The target was a nucleotide pyrophosphohydrolase: MESLNKILDTSFVAGLARDPKDVALKVGEESGELQSAILYNETMENVVNETSDIIISSVDCAFLYYRNKGFITKENFISLLEDSISKKVDKWYKKYVEDLE

The starting antibody Fv, numbered sequentially along each chain, was: VH: DVQLQESGPGLVKPSQSLSLTCSVTGYSITSGYYLSWIRQFPGNKLEWMGYIYSDGTKRFNPSLKSRFSITRDTSKNQFFLKLNSVTTEDTATYYCTRDSEDESGFYFWGQGTSVTVSS VL: DIQLTQTTSSLSASLGDRVTISCRASQDILKLLNWYQQKPDGTVKLLIYYASRLASGVPSRFTASGSGRDYSLAISNLEQEDIATYFCQQGLQLPATFGGGTKLEIK

Backbone model:
């Protein structure tokens, strides 16, 4: 995923001298901004931008967390995240398809 | 064409400090990636000693406690190992390494430099 | 620290054989397991990363698998150039740690 690579490249350049707890708090803030955008019927552009902020901040947070704990490269993290997303999406799709029968 | 080459003294006396240099060609050491020191003891056991990341952040193996440090000279594209208060148990072959963009792990290795700690 | 155990310290086989080298982690390492080849002259080469992915330039007769705590490297159709010591390594937790190595000899 080209966008995921760009996020991870930027996180990689931003480096390790950051606290994952601070980035995790930013994820919470961005989630609240999306909730507000939906509840108050804000513009479609605002909804997409807040969704993007959640994706960016949560990917950055997780990559930073892994790099603080281990020897984690971009390729390591892409592999872990893609495997996790794939399994979770398959489970979600299967639930809906099977329930419709 | 990323290349790493270790250099330094092959013999160090107990209680002295060991200093080694890794000379890096083919990329700038501030442009991403982990630069690590790994040593191999007699009997083949490998030990990761620590890394310096491109932003200058460092992480060290707790087994080395405060004896070990990594520094760098970005103008010479070199990074350095310093190990204080050495004993015969620090006798090993020392490697410098870098990860890769497309693979994980320690992809680029220097040739290794043998260090003996002896009176 | 995460310990990696390679229970076989040395292994003898004939040219053309298939051999398997095992590595067991002290805990689940989420496939963050690499394999390295160290030739007798001391040169080290990454063979496998993320448990099963072949590094660039590595012959396809090298394969690997595993998940959780249990991992293996297989070498098919052994060649003389495969005389080496093979190490596994985990990167999930610092410090990065290596298995004790498995020395392969060809009779």

Every structure and outcome here was computed, and nothing was measured.

The first step was VH E103S, and the variant looked like neither a better nor a worse predicted binder than the starting design. In CDR-H3, the glutamate had only grazed target T73, and the serine made similarly faint contact with target T73 and E75. Elsewhere, VL Y50 gained packing against target D83, while VL R53 lost its salt bridge to target E75. The starting design remained the parent sequence.

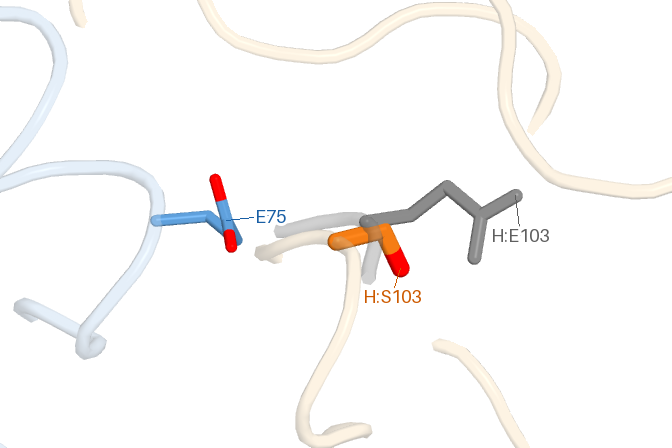
VH E103S is shown with target E75, with the old side chain in gray, the new one in orange and the target in blue. Dashes in these pictures mark polar contacts in a single prediction; the description keeps to bonds found in a majority of the models.

VL G91Q, when placed in the parent sequence, shifted predicted binding very unfavorably. The backbone of this CDR-L3 glycine had been hydrogen-bonded to the backbone of target F71, whereas the glutamine variant could not be placed reliably on the target. Such a close approach of main chains probably left little room for a side chain, and the glycine was kept.

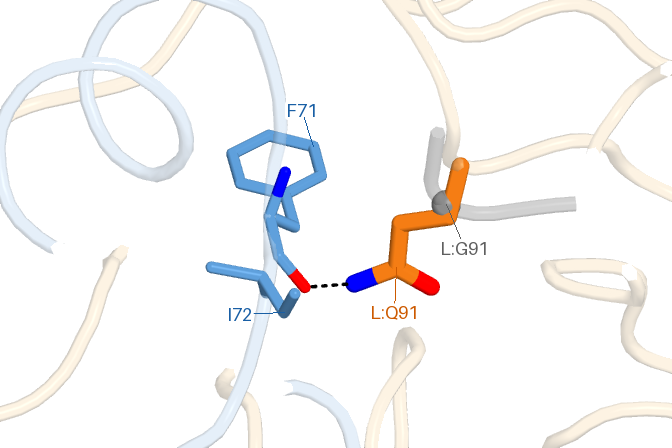
VL G91Q is shown with target F71 and I72.

Predicted binding with VH D99Y worsened. The CDR-H3 aspartate had rested against target T73, and with tyrosine the binding arrangement became uncertain. The aromatic ring may have been too bulky for this site, although there were no dependable new contacts to confirm that. The substitution was dropped.

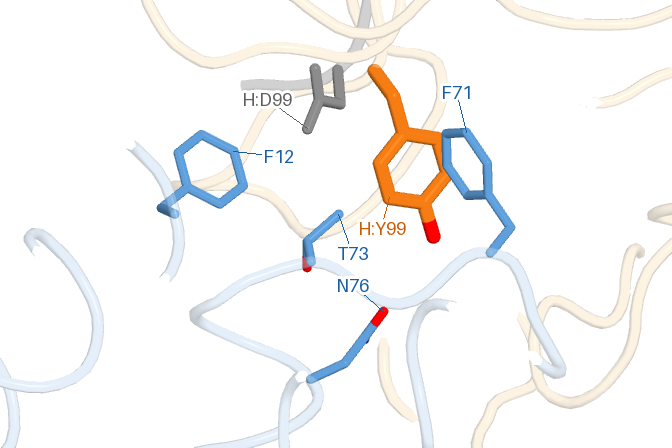
VH D99Y is overlaid on the parent's pose, with target F12, F71, T73 and N76.

As a result of VH Y107G, predicted affinity decreased sharply. This CDR-H3 tyrosine had made no lasting contact with the target, yet the glycine variant had no well-defined binding mode, so direct contacts did not explain the loss. The ring may have supported the loop, or glycine may have made it too flexible. The tyrosine stayed.

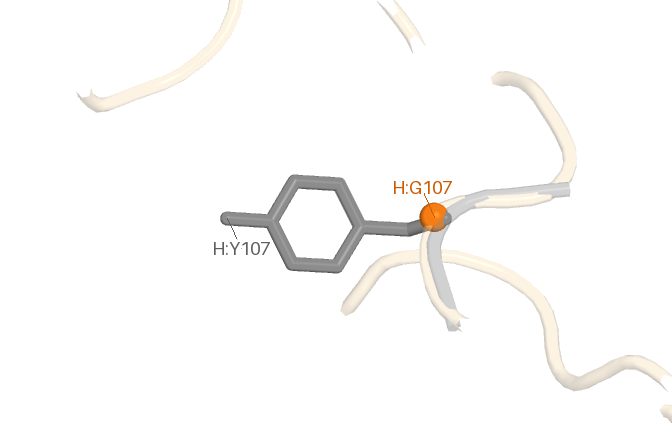
VH Y107G is overlaid on the parent's pose, with no target residue near enough to draw.

The VH Y53F/VL A96P variant looked like a better predicted binder than the parent sequence. In CDR-H2, removing the hydroxyl cost a hydrogen bond to the backbone of target F12, but the ring still lay against target F12, G15 and L16 and now reached R67. In CDR-L3, proline met target F71, where alanine had made no consistent contact. VH Y34 also gained contact with target F12, while VL R53 lost its salt bridge to target E75. Fuller nonpolar packing plausibly outweighed the losses, though neither substitution was tested alone. Both entered the parent sequence.

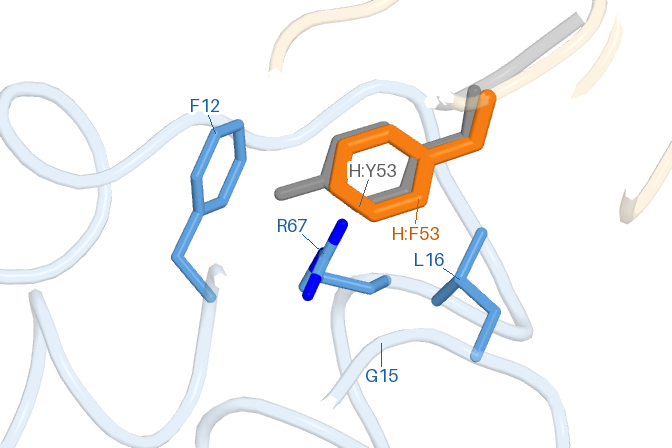
VH Y53F is shown with target F12, G15, L16 and R67.

Placing VH Y51V in the new parent sequence shifted modelled binding very unfavorably. The CDR-H2 tyrosine had spanned target L16 and F71, and the valine variant gave no trustworthy complex. Valine is hydrophobic, but it was probably too short to replace a ring lying against both residues. The tyrosine was retained.

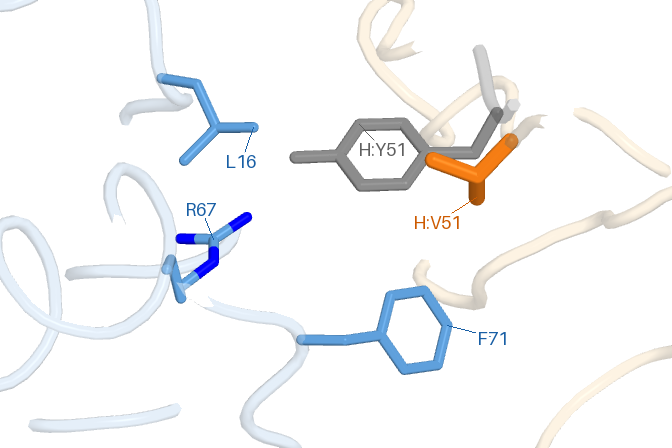
VH Y51V is shown with target L16, R67 and F71.

Computed binding with VH D99I/E103P worsened. Isoleucine leaned on target F71 where aspartate had met T73, and proline gave up the glutamate's glancing contacts with target T73 and E75. VH E101 gained packing against target K74, but VH Y34 lost contact with target F12 and T73, along with its hydrogen bond to the I72 backbone. Proline may have reshaped CDR-H3, but this step could not separate the two substitutions. The pair was set aside.

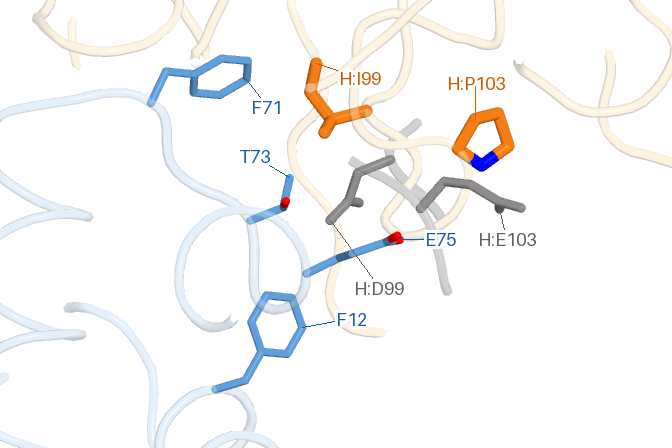
VH D99I/E103P is shown with target F12, F71, T73 and E75.

As a result of VH F106Y/VL Y50R, expected affinity fell steeply. VH F106 in CDR-H3 had touched target F71, while VL Y50 in CDR-L2 had covered S79, L80 and D83 on a target helix, hydrogen-bonding to D83 and the S79 backbone. The variant had no reliable placement. A hydroxyl in a nonpolar site, or a flexible charged chain replacing a flat ring, could have been responsible. Neither was carried forward.

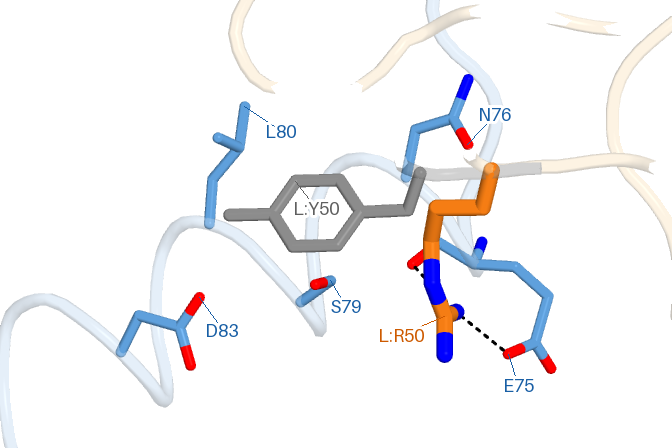
VL Y50R is shown with target E75, N76, S79, L80 and D83.

The VL R53L/G91W variant looked like a far worse predicted binder than the parent sequence. The CDR-L2 arginine had hydrogen-bonded to target S79, and the glycine to the backbone of target F71, but the variant's contacts could not be assigned with confidence. Leucine's side chain cannot form a hydrogen bond, and crowding by tryptophan would fit the earlier VL G91Q result, so either could have contributed. The parent sequence was unchanged.

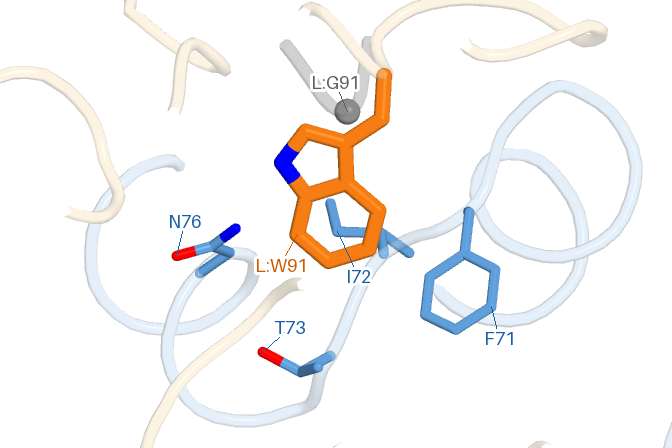
VL G91W is shown with target F71, I72, T73 and N76.

VH D99I/VL R53K, when placed in the parent sequence, shifted predicted binding favorably. Isoleucine kept the aspartate's contact with target T73 and added F71, while lysine preserved the hydrogen bond to target S79. VH S104 exchanged its earlier bond to target N76 for backbone hydrogen bonds to T73 and N76, and VH E101 reached target F12. VH Y34 again lost its bond to target I72, which therefore seemed dispensable. A nonpolar side chain plausibly suited target F71, but D99I had fared worse alongside E103P and could not take sole credit. Both substitutions were adopted.

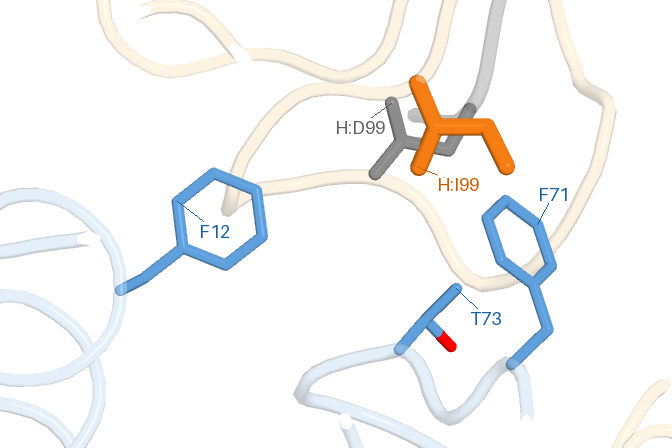
VH D99I is shown with target F12, F71 and T73.

Modelled binding with VL G91S/P96L worsened. Serine retained the backbone hydrogen bond to target F71, and leucine touched that residue as proline had. However, VL L94 lost its packing against target K69, VH S104 lost its bond to target T73, and VH E101 came near the like-charged target D9. A new salt bridge from VH D102 to target K74 apparently did not compensate. The larger side chains may have nudged the interface out of position, and neither was kept.

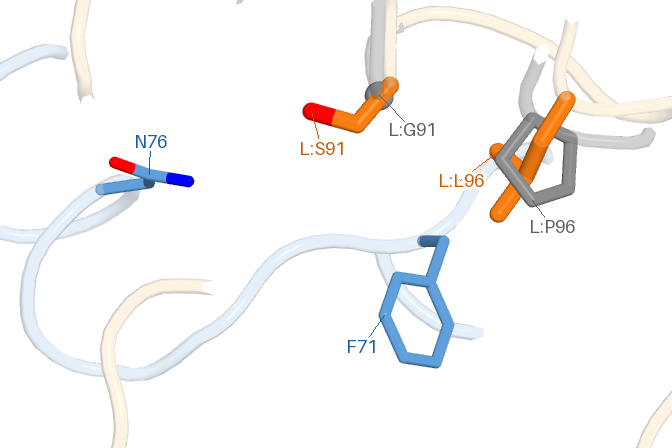
VL G91S/P96L is shown with target F71 and N76.

As a result of VH S100T, predicted affinity increased. Both serine and threonine only brushed target F12, and VH D55 lost its packing against target G15, so the contacts did not account for the gain. The branched threonine may have steadied CDR-H3. It joined the parent sequence.

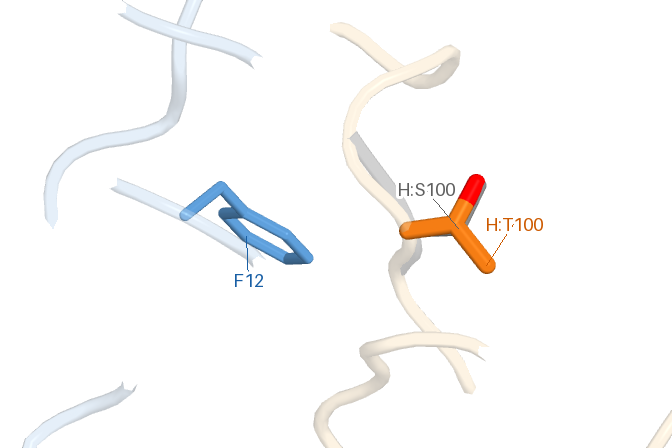
VH S100T is shown with target F12.

The VH Y51I/VL L92W variant looked like a much poorer predicted binder than the parent sequence. Isoleucine kept the tyrosine's contact with target F71 but not L16. In CDR-L3, tryptophan settled against target Y66, where leucine had only skimmed Y66, K69 and G70. VH E101 and D102 gained polar contacts with target K74, but VH Y34 lost target L16 and F71, and VH F53 lost target F12. The weakened aromatic packing seemed to matter more, and the pair was discarded.

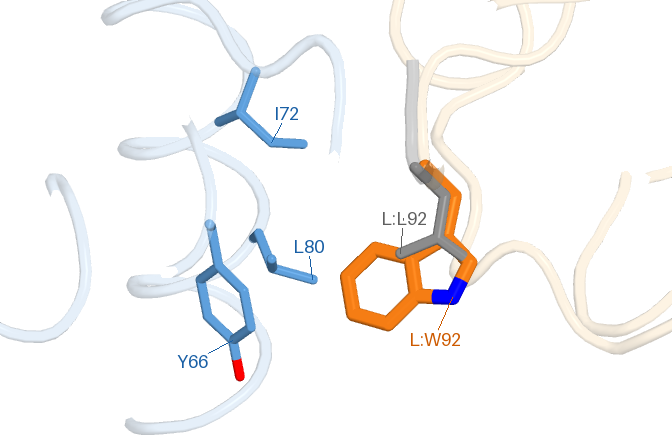
VL L92W is shown with target Y66, I72 and L80.

VH Y51I, placed alone in the parent sequence, shifted predicted binding very unfavorably. Isoleucine again reached target F71 but not L16, and the same losses appeared at VH Y34 and F53. This substitution was thus sufficient for a large decline without VL L92W. Together with the valine result, it suggested that the tyrosine held the neighboring rings against the target in a way that branched aliphatic side chains could not. VH Y51 stayed.

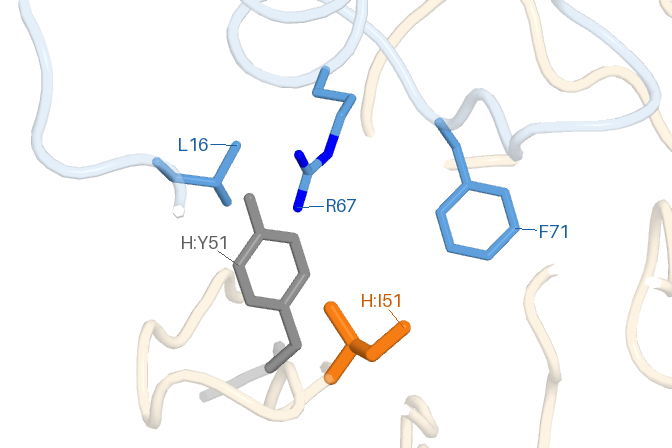
VH Y51I is shown with target L16, R67 and F71.

Computed binding with VL K31N/P96Y worsened greatly. In CDR-L1, the lysine's salt bridge to target D83 gave way to a faint asparagine contact. Tyrosine kept the proline's contact with target F71, added G70 and hydrogen-bonded to the F71 backbone, but VH Y34, Y51 and F106 all lost their packing against target F71. The new ring may have displaced them, although the missing salt bridge could also have mattered. Neither substitution was adopted.

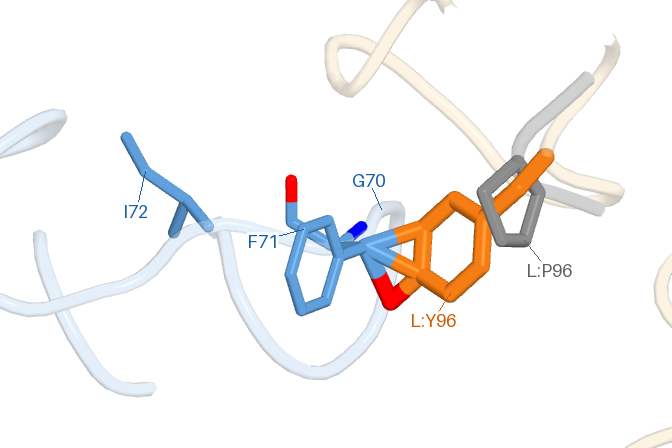
VL P96Y is shown with target G70, F71 and I72.

The best design carried VH Y53F/D99I/S100T and VL R53K/A96P. It had a confidently modelled interface and was predicted to bind far better than the start. Its sequence was: VH: DVQLQESGPGLVKPSQSLSLTCSVTGYSITSGYYLSWIRQFPGNKLEWMGYIFSDGTKRFNPSLKSRFSITRDTSKNQFFLKLNSVTTEDTATYYCTRITEDESGFYFWGQGTSVTVSS VL: DIQLTQTTSSLSASLGDRVTISCRASQDILKLLNWYQQKPDGTVKLLIYYASKLASGVPSRFTASGSGRDYSLAISNLEQEDIATYFCQQGLQLPPTFGGGTKLEIK

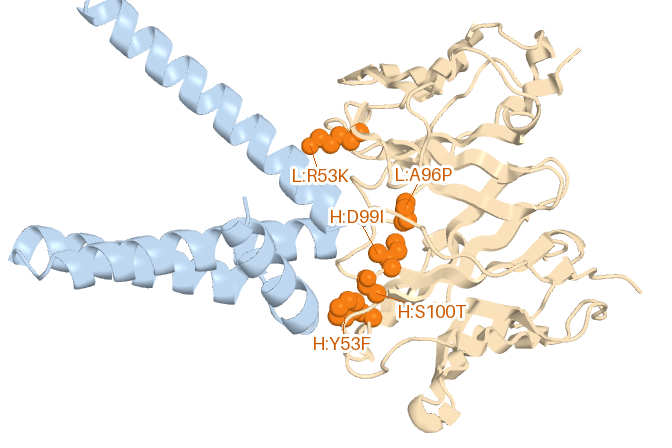
The final complex is shown with the target in pale blue, the binder in pale orange and the side chains that differ from the start as orange spheres.

The predictions favored a snug, largely nonpolar enclosure around target F71, formed by VH Y34, Y51, I99 and F106 and VL P96. Aromatic rings at VH 34, 51 and 53 also covered the patch around target F12 and L16, while VL G91 and L94 made backbone hydrogen bonds to target F71 and K69, respectively. Along the target helix from E75 to D83, the favored design combined rings with polar groups: VL Y49 and Y50 for packing, VL K53 bonding to target S79, and VL K31 pairing with target D83. Threonine was preferred to serine at VH 100, despite scant contact.

The clearest changes to avoid were a branched aliphatic residue at VH 51, a large side chain at VL 91, tyrosine at VH 99 and glycine at VH 107. Larger residues at VL 96 were also disfavored, though only in paired steps. New contacts did not improve predicted binding when they came at the expense of the VH aromatic packing around target L16 and F71.